The site on this target, a transglycosylase SLT domain-containing protein from Streptomyces goshikiensis, poses a problem of mixed chemistry. Aromatic and aliphatic side chains, many of them on loops, lie beside charged groups and exposed backbone. A binder has to cover the greasy parts without leaving the polar ones buried and unpartnered.

The target sequence is MARRRTFNLAVAAIATCTSLMIGAPAASASAQGPAEQGQIIRDVFIRWGGLSSGEADKAVQIASCESGLNPQAVGAFGTAIGLFQILPGMWRDYGDSGDPYNSYDNSKAAVRIYLAYQRSWTRVWPGCA

The starting design, a 63-residue minibinder, is MPSKFEIDGVEIVAITKKYLYLAFKGKTKKYPISELRKRGVKTKEDLLAFMRKIAESGSLDVL

Predicted complex (target, then binder):
Amino acid sequence: MARRRTFNLAVAAIATCTSLMIGAPAASASAQGPAEQGQIIRDVFIRWGGLSSGEADKAVQIASCESGLNPQAVGAFGTAIGLFQILPGMWRDYGDSGDPYNSYDNSKAAVRIYLAYQRSWTRVWPGCA
Amino acid sequence: MPSKFEIDGVEIVAITKKYLYLAFKGKTKKYPISELRKRGVKTKEDLLAFMRKIAESGSLDVL
């Protein structure tokens, strides 16, 4: 059953983020940065995937090594995509109709692959494990 | 990452930021991606052609 709560109320919130635009590049500027991507990975591994905090920490390390925590990263030959640099064949098998450039979808695929390969970091990401 | 992609006995073992790892006839070799690009191997089609050249020659040493 579809929930359409967002279609009714689009009241613009106050843009208080502008108050720190002068010398504090931190909060607003980092919303799309490595820290935010790390949190997405942790949320997917722990809350969606039911995995441990230690596994989520390792996943962030893997994604940092693979993509620099850049969800738009494209590997050589145009084949490996996103946070976990997932190859096309693996995306076909584990991407579940998602977008490999989307941080949430890419991280979900990473969970599925990790589980399918006996929870072995070295087997799945040998260059970064 | 594991790959189920293989043509004519040449398998992609892994692709990293710096290296392409191919296996053929029980041997594995890594190729610096920068060298492959210098030699015109840049796209998926180029990669497939490179792998077929390995299979045709019988050797991972085709650059």
């Amino acid at each position: 059953m579809a929930r359409r709560r967002t279609f009714n109320l689009a009241v613009a919130a106050i843009a208080t983020c502008t108050s720190l635009m002068i010398g504090a590049p931190a909060a607003s500027a980092s919303a799309q940065g490595p820290a935010e991507q790390g949190q997405i990975i942790r949320d997917v591994f722990i809350r969606w995937g039911g995995l441990s905090s230690g596994e989520a920490d390792k996943a962030v390390q893997i994604a940092s090594c693979e993509s620099g925590l850049n969800p738009q990263a494209v590997g050589a030959f145009g084949t490996a995509i996103g946070l976990f640099q997932i190859l096309p064949g693996m995306w076909r098998d584990y991407g579940d109709s998602g977008d490999p450039y989307n941080s949430y979808d890419n991280s979900k695929a990473a969970v599925r692959i990790y589980l399918a390969y006996q929870r072995s970091w070295t087997r799945v990401w040998p260059g970064c494990a | 990452m594991p790959s189920k992609f293989e043509i004519d006995g040449v398998e992609i073992v892994a692709i990293t930021k710096k290296y392409l790892y191919l296996a053929f006839k029980g041997k594995t070799k890594k190729y610096p991606i920068s060298e492959l690009r210098k030699r015109g191997v840049k796209t998926k089609e180029d990669l497939l052609a490179f792998m077929r050249k390995i299979a045709e020659s019988g050797s991972l040493d085709v650059l």

Every structure and outcome here comes from a model's prediction, and none from an experiment.

The starting binder holds on in two places. At its N-terminus, Met1 lies against the target's Ile86, Leu87, Met90 and Trp125 and makes a backbone hydrogen bond with Val124, while Pro2 rests on Tyr117, Arg123 and Val124. Further along, the binder's Ile15, Ile33, Leu36, Val41 and Leu47 gather around the target's Phe77, and Lys44 touches Thr79. Each mutant is built on the incumbent, the best design so far, and compared with it.

The first mutant combines M1Y and K17L, and the predicted effect on binding is strongly negative. Met1 had filled a hydrophobic site, while Lys17, in a binder loop, only grazed the target's Cys65 and Glu66. The mutant cannot be placed reliably, so there are no new contacts to read. A rigid tyrosine ring may not fit where methionine does, but the two changes cannot be separated.

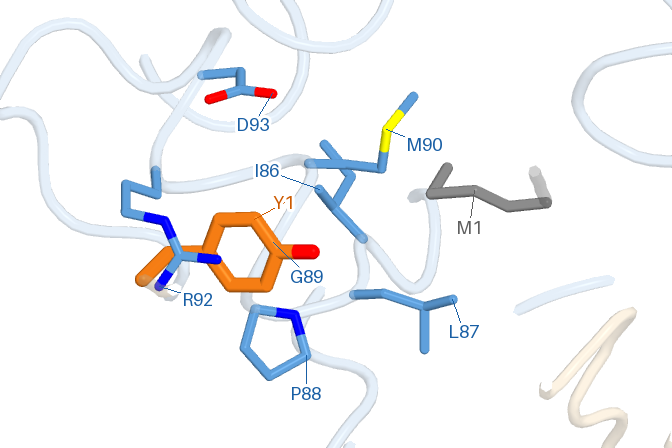
M1Y, with the mutant laid onto the earlier pose near the target's Ile86, Leu87 and Met90; the old side chain is gray, the new one orange and the target's residues blue. Throughout, dashed lines are the polar contacts of just the one model drawn; the text counts only contacts that most of the models share.

With L36W, predicted binding worsens. Leu36, on the binder's first helix, is part of the cluster around Phe77, and with tryptophan there the model finds no convincing arrangement. The likely trouble is bulk, since an indole needs room that the neighboring side chains already occupy.

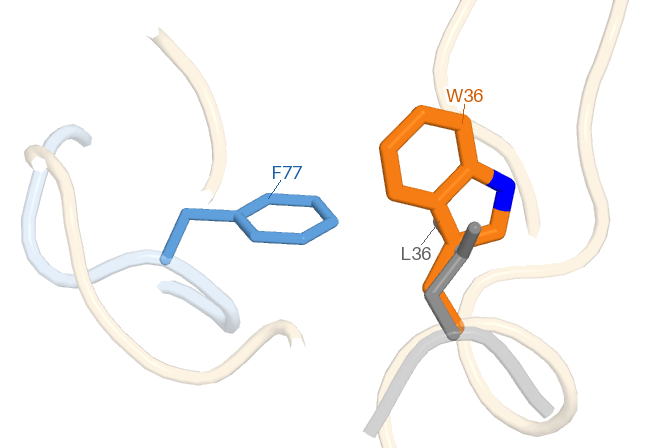
L36W beside the target's Phe77.

The P2V mutant is predicted to gain affinity. Valine keeps proline's contacts with Tyr117, Arg123 and Val124 and makes a backbone hydrogen bond to Val124. Proline has no amide hydrogen to donate, so restoring one plausibly lets this stretch pair better with the target's main chain. The binder's Met1 also reaches Ile113, and its Thr16 meets Gly127. This mutant becomes the incumbent.

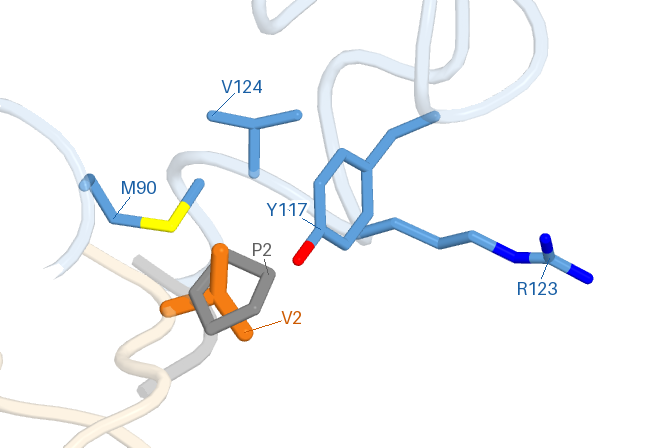
P2V with the target's Met90, Tyr117, Arg123 and Val124.

With M1A and L20A together, computed affinity holds. Ala1 only skims the site that methionine filled, and position 20, on the second strand, is at the fringe of Phe77 before and after. Val2 picks up the target's Met90, which may compensate a little, but the contacts do not really explain why losing so much packing costs so little. The incumbent stays.

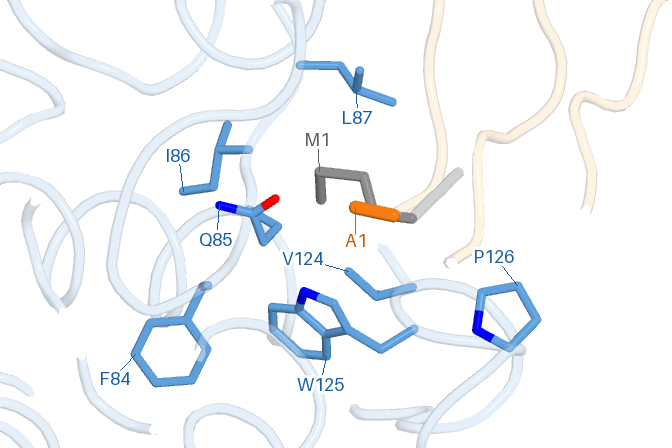
M1A near the target's Ile86, Leu87, Val124 and Trp125.

Next comes S3Q, which is expected to impair binding. Ser3, in the N-terminal loop, hardly reaches the target's Leu87, whereas glutamine lies against both Leu87 and Gly89. Meanwhile the binder's Met1 loses touch with Val124. The longer side chain may nudge the terminus out of position; in any case, added contact is no guarantee of a better design.

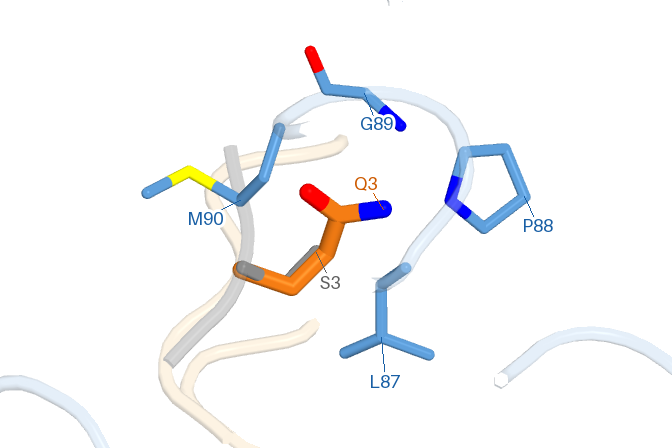
S3Q alongside the target's Leu87, Pro88, Gly89 and Met90.

With K44R in place, the binder is predicted to bind about the same. In the incumbent, Lys44 on the second helix touches Thr79 and makes a backbone hydrogen bond with Phe77, and arginine does both too. Met1 again lets go of Val124, so that loss alone is unlikely to account for the S3Q result. Lysine is retained.

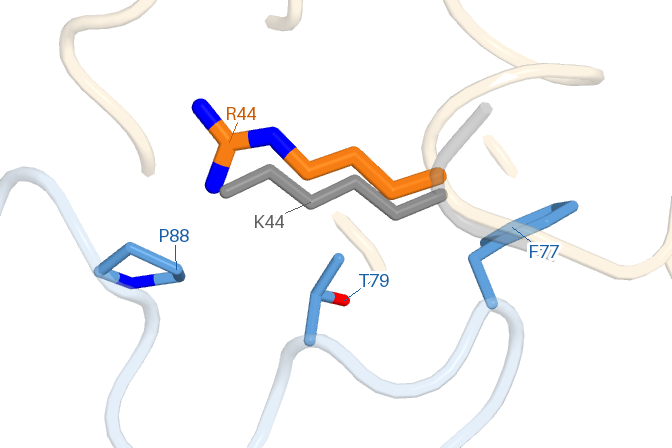
K44R near the target's Phe77, Thr79 and Pro88.

The modelled effect of V2M on binding is neutral. Methionine preserves the backbone bond to Val124 and the packing on Tyr117, Arg123 and Val124, and it extends to the target's Met90. The extra reach brings no evident benefit, which fits the idea that the main chain does the important work here. Valine remains.

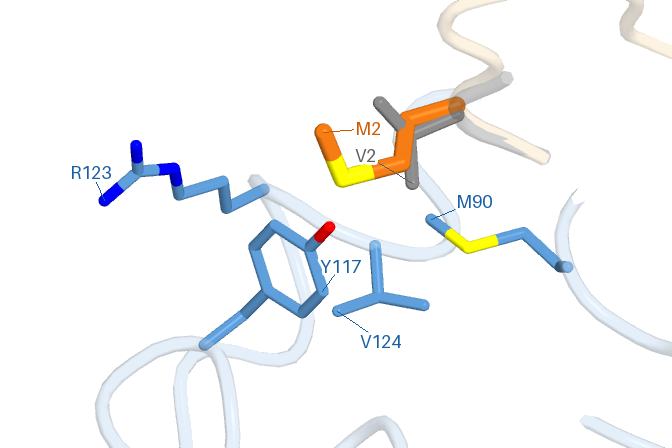
V2M with the target's Met90, Tyr117, Arg123 and Val124.

When M1L is paired with A14Y, predicted binding worsens sharply. Leu1 keeps most of methionine's partners but falls short of Ile113. On the first strand, Tyr14 presses on the target's Pro126, which alanine only brushed. Branching at position 1 could be awkward, or the new ring could hold the binder away from the surface; this mutant cannot tell us which.

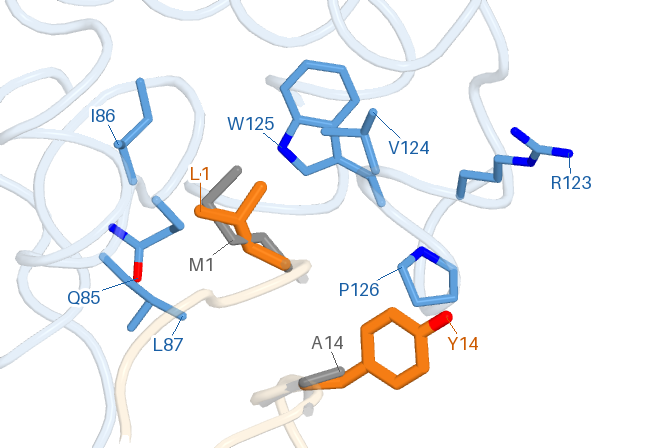
M1L and A14Y near the target's Ile86, Leu87, Trp125 and Pro126.

The F5D mutant gains affinity in the prediction. Phe5, in the N-terminal loop, had no lasting contact with the target, whereas aspartate forms a salt bridge with Arg92. An idle hydrophobic group has been traded for a charge complementary to the edge of the site, which probably explains the gain. The new incumbent carries P2V and F5D.

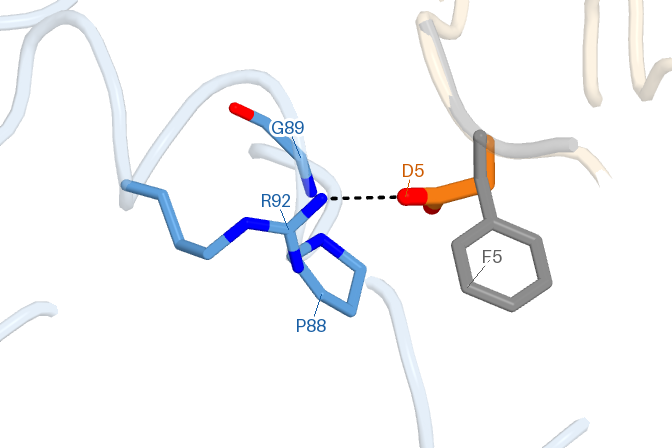
F5D with the target's Pro88, Gly89 and Arg92.

After K44E, expected affinity is about unchanged. Glutamate makes the same backbone bond with Phe77 and the same contact with Thr79. Since lysine, arginine and glutamate all serve, the position appears to contribute through its main chain and the stem of its side chain, with charge mattering little. The incumbent keeps its lysine.

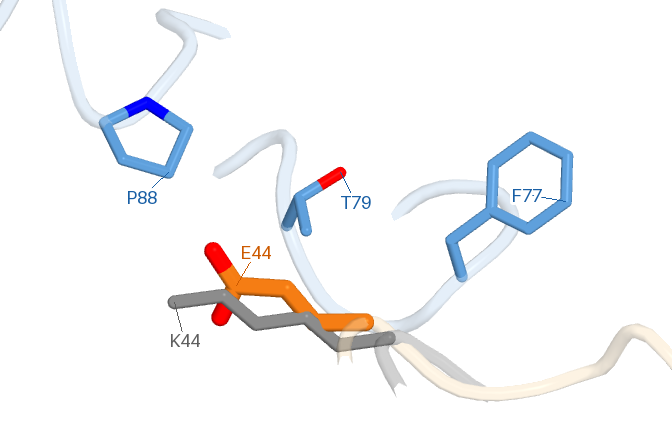
K44E near the target's Phe77, Thr79 and Pro88.

The single change M1R is predicted to impair binding severely. Methionine sat among Ile86, Leu87, Met90, Ile113, Val124 and Trp125, and arginine makes no persistent contact with the target at all. A guanidinium group is costly to strip of water, and these hydrophobic residues presumably offer too little in return.

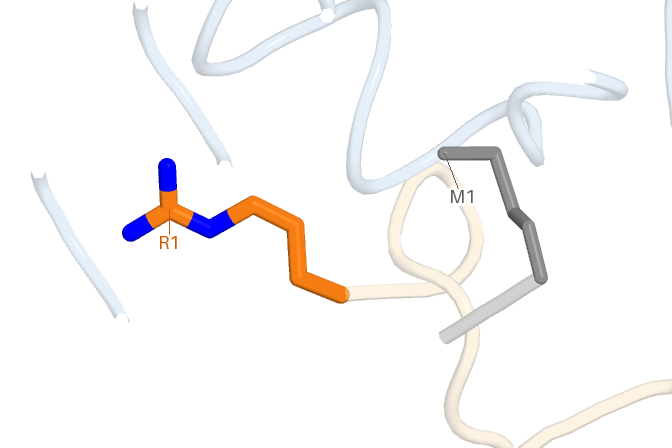
M1R, with the old binder laid onto the new pose and no target residue close enough to be drawn.

With V41I, the model has the binder holding the target about as well as before. The larger residue, in a loop between the helices, actually makes less contact with Phe77 than valine did, while the binder's Leu20 moves into contact with the ring. The cluster seems to redistribute its packing without net gain, and valine stays.

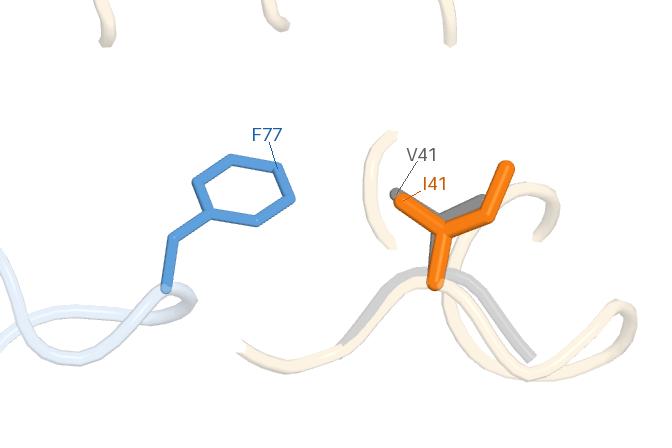
V41I beside the target's Phe77.

The computed effect of V2W on binding is strongly negative. Val2 lay against Tyr117 and Val124 and held the backbone bond, and tryptophan keeps none of this. The damage spreads along the binder: Met1 loses Leu87 and Trp125, and Lys4 loses the target's Met90. As flexible methionine is tolerated here, the broad, rigid indole probably pries the terminus away.

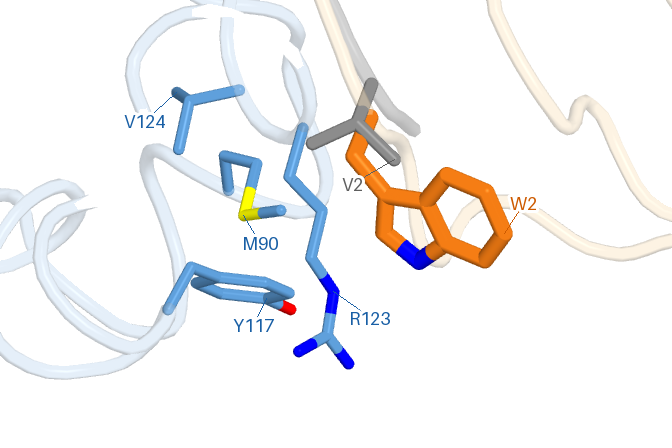
V2W with the target's Met90, Tyr117, Arg123 and Val124.

With I33V and L36V together, predicted binding improves greatly. Both residues lie on the first helix, and both still touch Phe77 as valines, although position 33 gives up Ala76. Elsewhere the binder's Leu20 closes on Phe77 and its Lys4 meets Gly89. Smaller side chains may let the ring settle more comfortably, which agrees with the poor showing of tryptophan at 36, but neither change can be credited alone. Both join P2V and F5D in the incumbent.

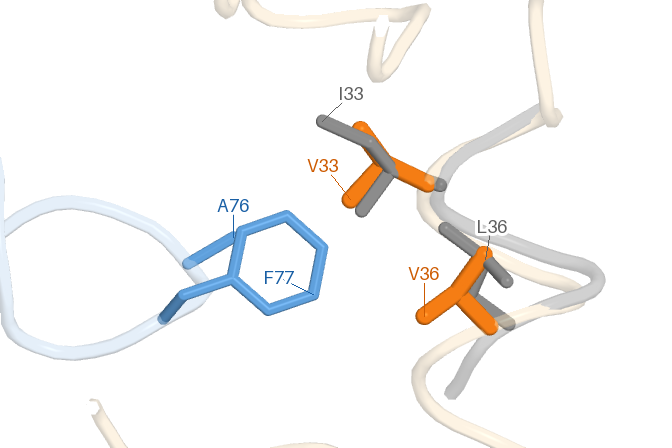
I33V and L36V with the target's Ala76 and Phe77.

The mutant carrying M1I and R37I loses a great deal of predicted affinity. Ile1 keeps Ile86, Leu87 and Trp125 and touches Val124, but no longer reaches Met90 or Ile113. Arg37, on the first helix, had hydrogen-bonded to the backbone of the target's Ala76; isoleucine cannot, and merely grazes Phe77. A new bond from the binder's Lys17 to the Glu66 backbone does not rescue it. Either change, or both, could be responsible.

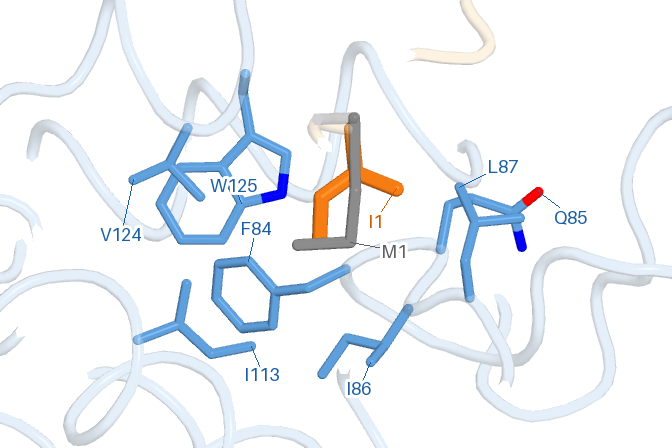
M1I among the target's Ile86, Leu87, Ile113, Val124 and Trp125.

As a result of M1Q, modelled affinity falls steeply. Glutamine is close to methionine in length, still touches Leu87, Met90 and Trp125, and even hydrogen-bonds to the Leu87 backbone, but it loses Ile86 and Ile113. Taken with the arginine and alanine results, this suggests that the site tolerates being underfilled much better than it tolerates a polar group.

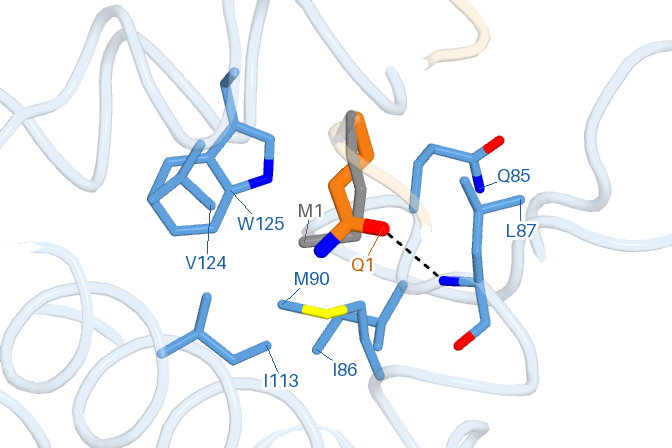
M1Q among the target's Ile86, Leu87, Met90, Ile113 and Trp125.

The combination of K4A and K17P is expected to weaken binding greatly. Lys4 lay across the target's Gly89 and Met90 and formed a salt bridge with Asp93, all of which alanine forfeits. Lys17 touched Glu66 and hydrogen-bonded to the Cys65 backbone, whereas proline rests on Cys128 instead. Met1 regains Val124, to no avail. Each change removes a polar link, and proline may also reshape its loop, so the blame cannot be divided.

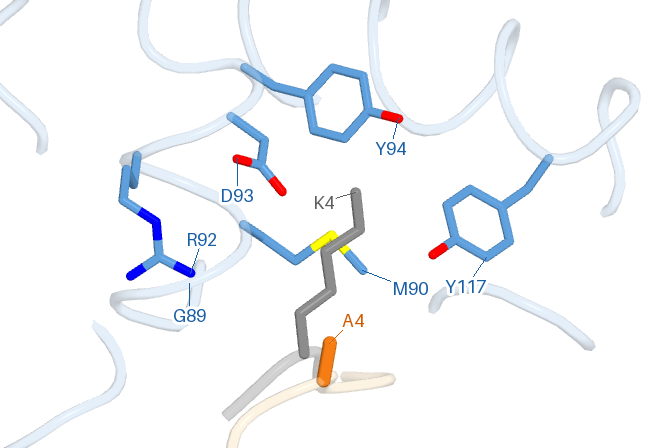
K4A near the target's Gly89, Met90, Arg92 and Asp93.

The best design overall carries P2V, F5D, I33V and L36V. It is predicted to bind far better than the start, with a confidently modelled interface.

Its sequence is MVSKDEIDGVEIVAITKKYLYLAFKGKTKKYPVSEVRKRGVKTKEDLLAFMRKIAESGSLDVL

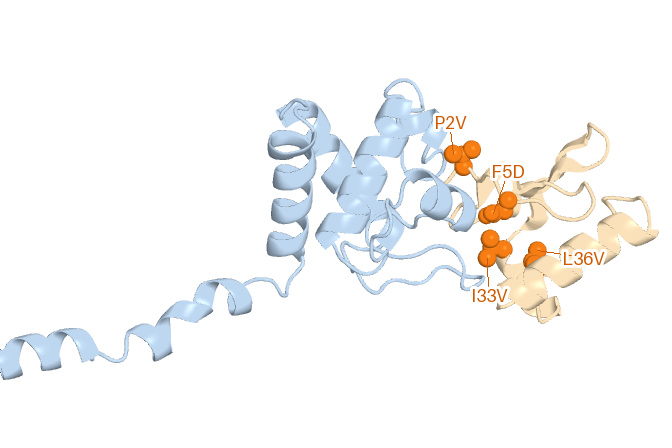
The whole final complex, with the target pale blue, the binder pale orange and the side chains that differ from the start shown as orange spheres.

The predictions favor a binder that engages two hydrophobic features of this target. One is the site formed by Ile86, Leu87, Met90, Ile113 and Trp125, which takes methionine at binder position 1. Alanine is tolerated alongside L20A, but arginine and glutamine are to be avoided; tyrosine, leucine and isoleucine fare badly too, though only tested with other changes. Position 2 is best given a backbone free to hydrogen-bond with Val124 and a moderate side chain such as valine or methionine, avoiding tryptophan. At position 3, serine is preferred to glutamine.

The other feature is Phe77, which the predictions favor surrounding with aliphatic side chains at binder positions 15, 20, 33, 36, 41 and 47. Valines at 33 and 36 do best as a pair, and tryptophan at 36 is disfavored. Position 44 supplies a backbone bond and accepts either charge.

Around the rim, the predictions favor aspartate at position 5, which pairs with the target's Arg92 when introduced and bonds to the Gly89 backbone in the final model. The binder's Lys4 against Asp93, Lys17 against the Cys65 backbone and Arg37 against the Ala76 backbone also look worth keeping, although none was changed on its own.